Biochemist: The target is an ATP-dependent endonuclease from Intrasporangiaceae.

Target sequence: MEPPRPGAVARPVVLVEGESDAVVVRALLRDRAPGVGVTPMGGVTNLLRFLDRLGGPGPHVLALVDQGETRFATGALRRHGVRAESVEELAWHGVFVCERDLEEVLIRGLGPGTVVDTLAGMGEGAAFETFTRMPQWRGRPVADQLHRFAGSGSGRKARLAARLVERLDPGALPAPLDALVAAAAAVPLP

Starting minibinder: MSDEEFDEKMKKLFKEHEKEIKFLKEQIKNTKDEKLKEKYENALKKVSKGFAEALGVYFRRNWLSQ

Structural biologist: Every structure and binding change here comes from a model's predictions, not from measurement.

Biochemist: In the first trial, do the binder changes F14Q and F59L weaken or strengthen its grip?

Structural biologist: They greatly weaken the predicted grip, so the start remains the incumbent. Binder F14 rests against target W92, while F59 nestles among target P59, L62, W92, G94 and A183. The variant cannot be placed reliably. Losing both rings probably strips away nonpolar contact, though neither change can be blamed alone.

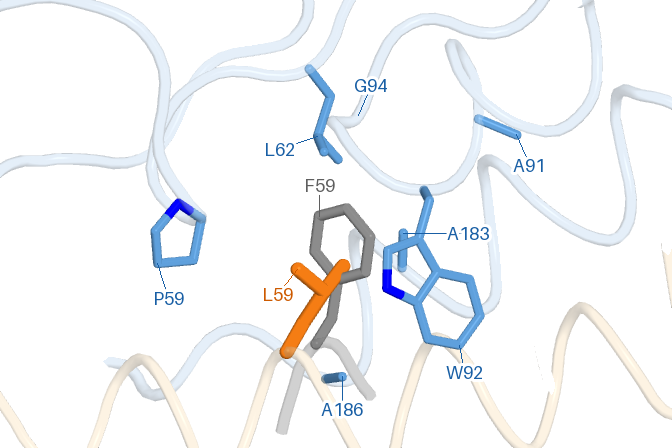
F59L among target P59, L62, W92, G94 and A183, with the old side chain gray, the new one orange and target residues blue. The close-ups each come from a single predicted structure, whose polar contacts are dashed; the description keeps to bonds found in a majority of the models.

Biochemist: How would you tag F14N with Y58F: better, worse or tie?

Structural biologist: Far worse, as modelled. Binder F14 and Y58 both touch target W92, and Y58 also hydrogen-bonds to it. No dependable pose emerges, plausibly because removing a ring and a hydroxyl together loosens the hold on that tryptophan.

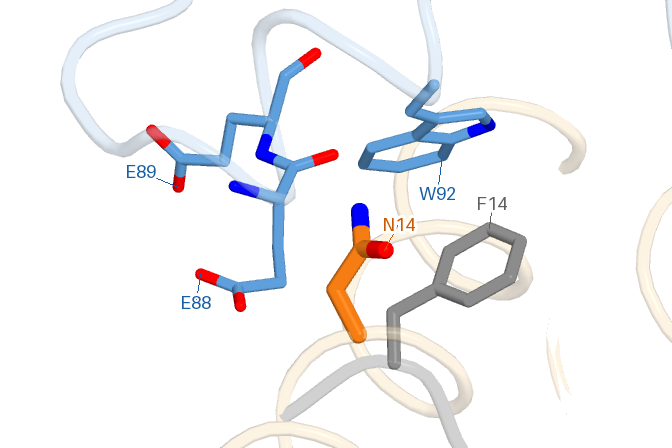
F14N, laid onto the earlier design's pose, near target E88, E89 and W92.

Biochemist: Is N62L predicted to bind more strongly?

Structural biologist: Yes, it appears to, and it becomes the incumbent. Both side chains meet target P59, but leucine presumably suits proline's nonpolar ring better than an amide does. Binder W63 also gains contact with target A10 and A186.

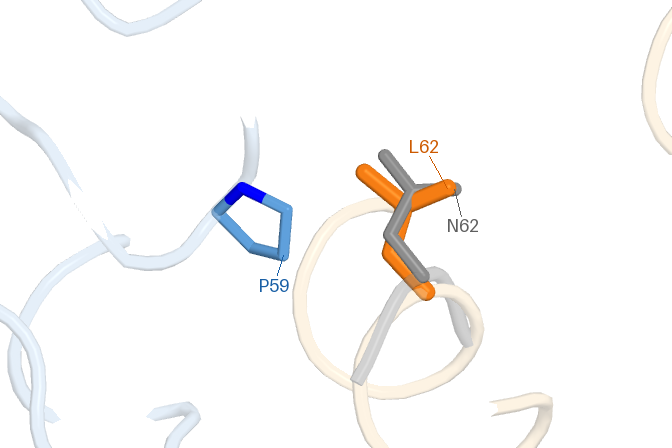
N62L beside target P59.

Biochemist: Does R60A loosen or tighten the grip?

Structural biologist: Neither, the predicted grip is essentially unchanged, and the incumbent stays. Binder R60 lies against target A186 and P188, whereas alanine only grazes A186. Binder W63 loses target A186, while binder K15 gains a salt bridge to target E89. The arginine seems dispensable.

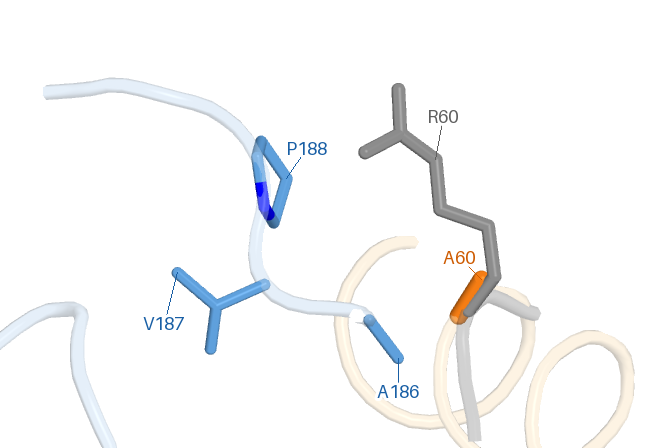
R60A near target A186, V187 and P188.

Biochemist: Better, worse or tie for K11R?

Structural biologist: A predicted tie, so it is not kept. Lysine and arginine both lean on target W92, and either long, positive side chain apparently serves.

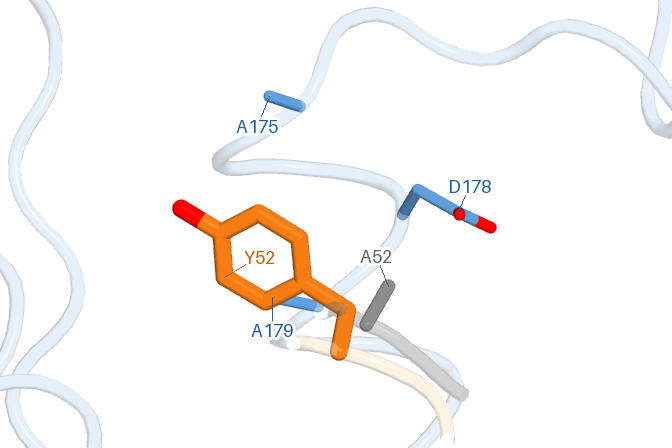
A52Y is drawn here with target A175, D178 and A179.

Biochemist: One trial falls between R60A and K11R, on the same incumbent: A52Y. Is that variant expected to bind more strongly?

Structural biologist: No, it is predicted to bind far more weakly. Binder A52 fits against target D178 and A179, and with tyrosine there is no trustworthy placement. The large ring probably lacks room where the binder's second helix approaches the target. K11R, by contrast, changes size only modestly.

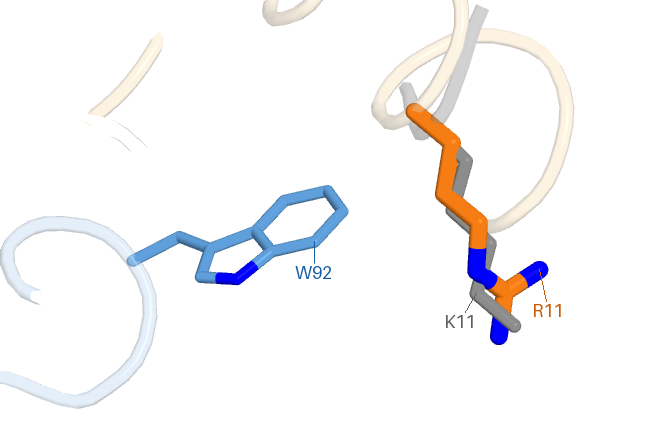
K11R beside target W92.

Biochemist: What does K11R together with S48Q do to the grip?

Structural biologist: It strengthens it in the prediction, and both changes carry forward. Binder S48 only skims target A175 and D178, while the longer glutamine settles against A175. Binder R11 now has no consistent contact, having left target W92. Since K11R alone ties, S48Q is the likely source of the gain.

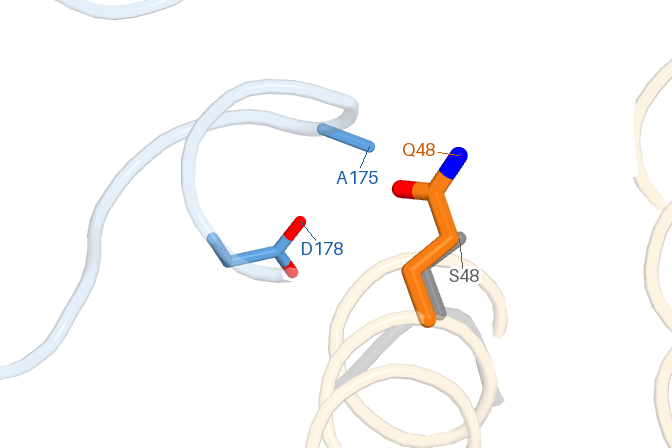
S48Q near target A175 and D178.

Biochemist: Which tag fits F59I: better, worse or tie?

Structural biologist: Worse, by prediction. Isoleucine keeps target A183 and picks up A186, but gives up target P59, L62, W92 and G94. It is hydrophobic too, but its shorter, branched shape seems unable to span the pocket that phenylalanine fills.

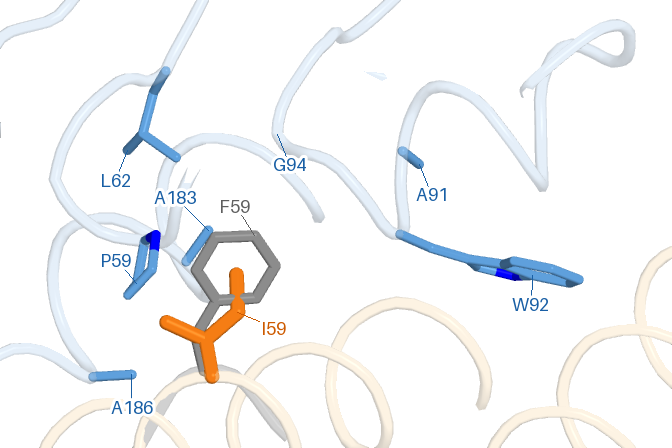
F59I among target P59, L62, W92, G94, A183 and A186.

Biochemist: Is stronger binding predicted for R60Y?

Structural biologist: No, it appears comparable, so arginine stays. Tyrosine meets the same target residues, A186 and P188. With alanine also tying, this binder position looks tolerant of both size and charge.

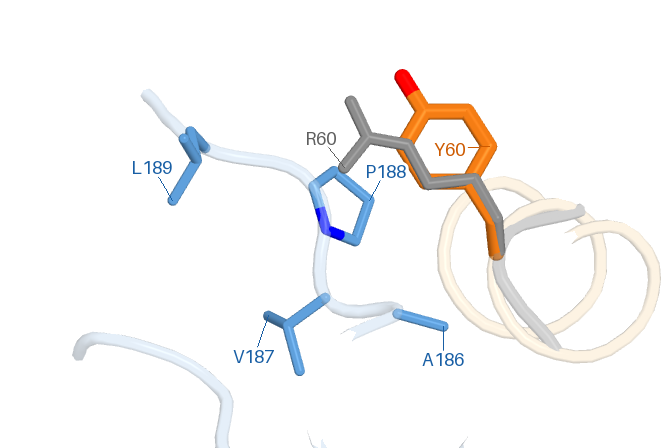
R60Y near target A186, V187, P188 and L189.

Biochemist: Do K22E and L55W weaken or strengthen the hold?

Structural biologist: They weaken the modelled hold severely. Binder K22 has no regular partner on the target, while L55 sits against target A91 and F96. The variant has no reliable pose. Crowding by tryptophan is plausible, but the charge reversal is not tested separately.

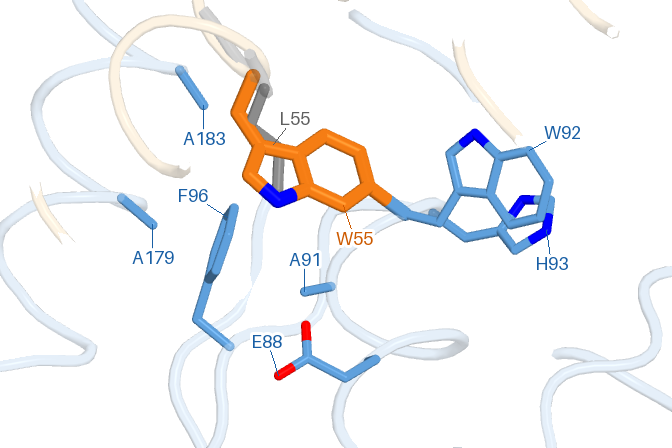
L55W among target A91, W92, F96 and A179.

Biochemist: Is F59I with R60A better, worse or a tie?

Structural biologist: Worse, as computed. Binder I59 again reaches only target A183 and A186, A60 just brushes A186, and binder W63 loses target R11. Given the single changes, the missing phenylalanine probably accounts for the decline.

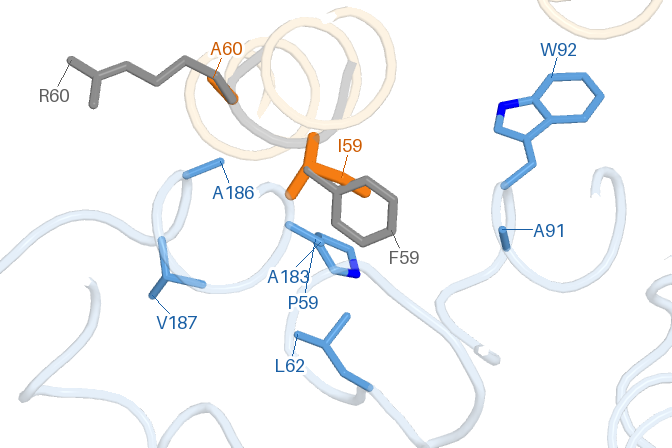
F59I and R60A with target P59, L62, W92, A183 and A186.

Biochemist: Is E18L with Q66T predicted to bind more strongly?

Structural biologist: No, it appears to bind more weakly. Binder E18 sits near the like charges of target E88 and E89, but also hydrogen-bonds to target S86. Leucine still touches E88 and removes the repulsion, at the cost of that bond. At the binder's tail, threonine loses glutamine's faint contact with target P59, and binder W63 loses target R11. Either change could be responsible.

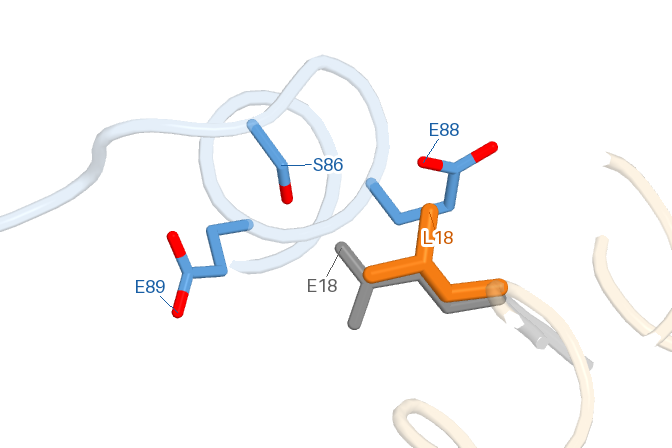
E18L near target S86, E88 and E89.

Biochemist: Do R11K and F51L loosen or tighten the grip?

Structural biologist: They tighten the predicted grip, giving a new incumbent. The restored binder K11 meets target W92, as does binder K15, and Q66 rests on target P59. Yet binder F51 touches target E88 and A91, whereas leucine has no lasting contact. Binder E18 also loses its bond to target S86, and L55 loses target F96. These mixed contacts do not clearly explain the gain, and neither change is isolated on this background.

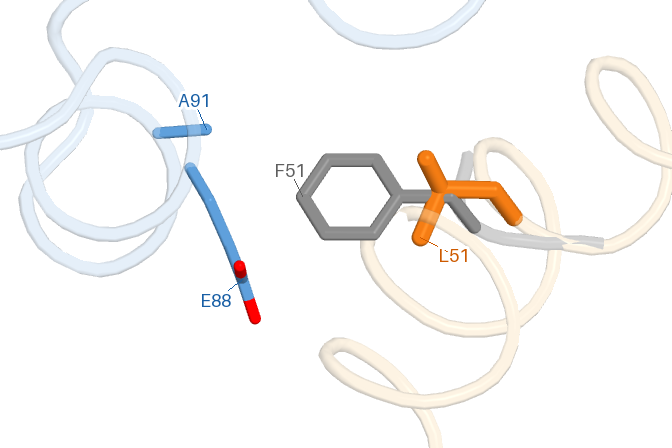
F51L near target E88 and A91.

Biochemist: How would you tag G56A?

Structural biologist: Worse, in the model. Binder G56 lies at the edge of contact with target A182 and A186, and alanine presses against A182. Binder W63 gains a hydrogen bond to the backbone of target P59, but binder Y58 loses target W92, and R60 and W63 both lose target P188. Even a methyl group may nudge the helix out of place.

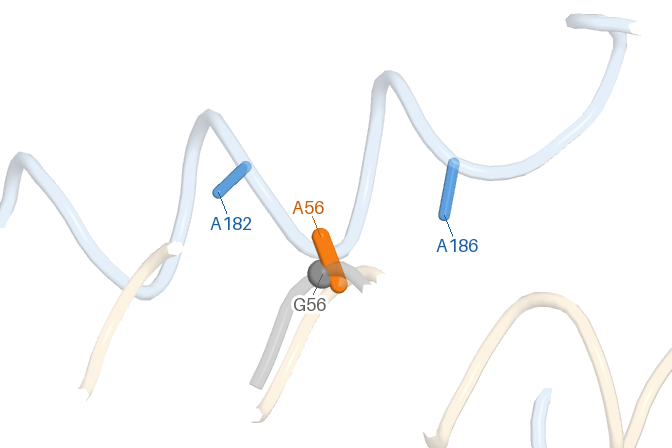
G56A facing target A182 and A186.

Biochemist: Is L55I with F59M expected to bind more strongly?

Structural biologist: No, the prediction is far weaker binding. Binder position 55 trades target A91 for F96, methionine keeps only target A183 from the phenylalanine's pocket, and binder R60 loses target P188. Poorer filling of that pocket would fit the earlier trials, though L55I may contribute.

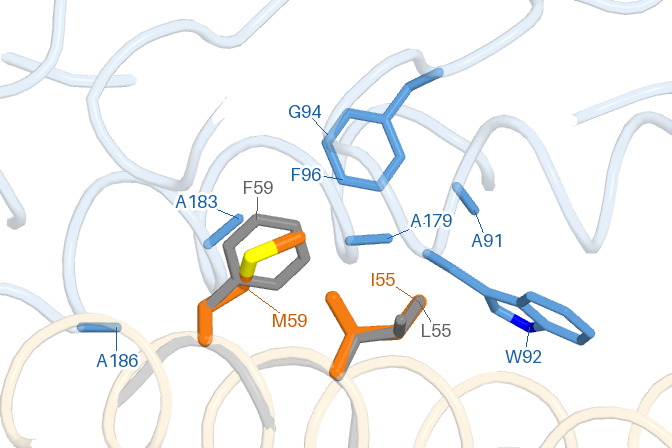
F59M and L55I among target A91, W92, G94, F96 and A183.

Biochemist: Does G56W weaken or strengthen the grip?

Structural biologist: It sharply weakens the predicted grip. Where glycine faces target A182 and A186, tryptophan leaves the binder without a credible placement. Together with the alanine result, this suggests there is little space for any side chain.

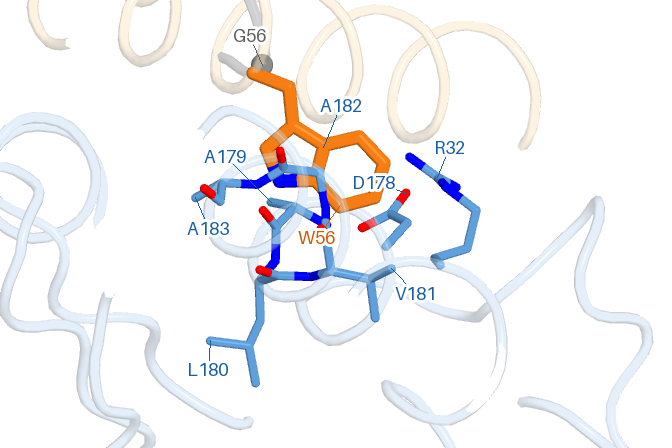
G56W, laid onto the earlier design's pose, near target D178, A179, A182 and A183.

Biochemist: Better, worse or tie for F14H?

Structural biologist: Far worse, as predicted. Histidine keeps phenylalanine's contact with target W92, adds a hydrogen bond to it, and touches target E88 and E89. Binder M10 and L55 now meet W92, while binder K11 and K15 leave it. The contacts alone do not explain so large a drop, but every polar replacement of F14, alone or paired, fares badly, suggesting a need for a nonpolar ring.

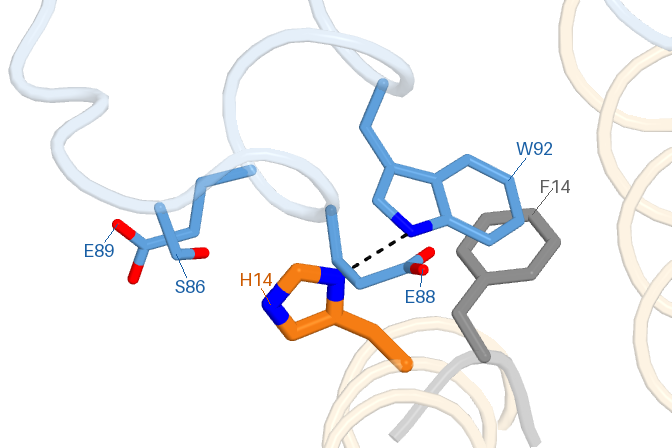
F14H near target S86, E88, E89 and W92.

Biochemist: Which design is best overall?

Structural biologist: The incumbent carrying S48Q, F51L and N62L, with lysine back at position 11. It is predicted to bind far better than the start, with a confidently modelled interface.

Its sequence: MSDEEFDEKMKKLFKEHEKEIKFLKEQIKNTKDEKLKEKYENALKKVQKGLAEALGVYFRRLWLSQ

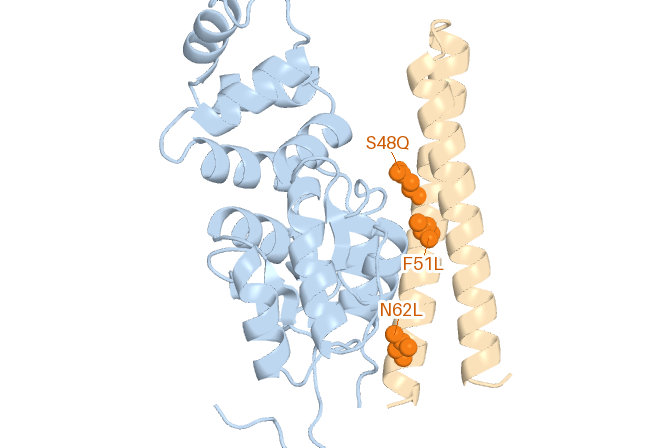
The whole final complex, with the target pale blue, the binder pale orange and side chains that differ from the start as orange spheres.

Biochemist: What does this target want from a binder?

Structural biologist: The predictions favor nonpolar cover around target W92 and P59. Binder F14 and Y58 flank W92, F59 fills the adjoining pocket, and W63 spreads across target A10, R11, P12, P59, H60, V187 and P188. Single changes support phenylalanine at binder positions 14 and 59 and leucine at 62, while the case for Y58, W63 and L55 rests mainly on contacts.

They also favor glutamine at binder position 48, reaching target A175, and accommodate leucine at 51. Position 60 is permissive, and 11 accepts lysine or arginine. Where the binder meets the target helix running from D178 to A186, they prefer alanine at 52 and glycine at 56. They disfavor added bulk at those two sites, polar side chains at 14, and loss of the aromatic ring at 59.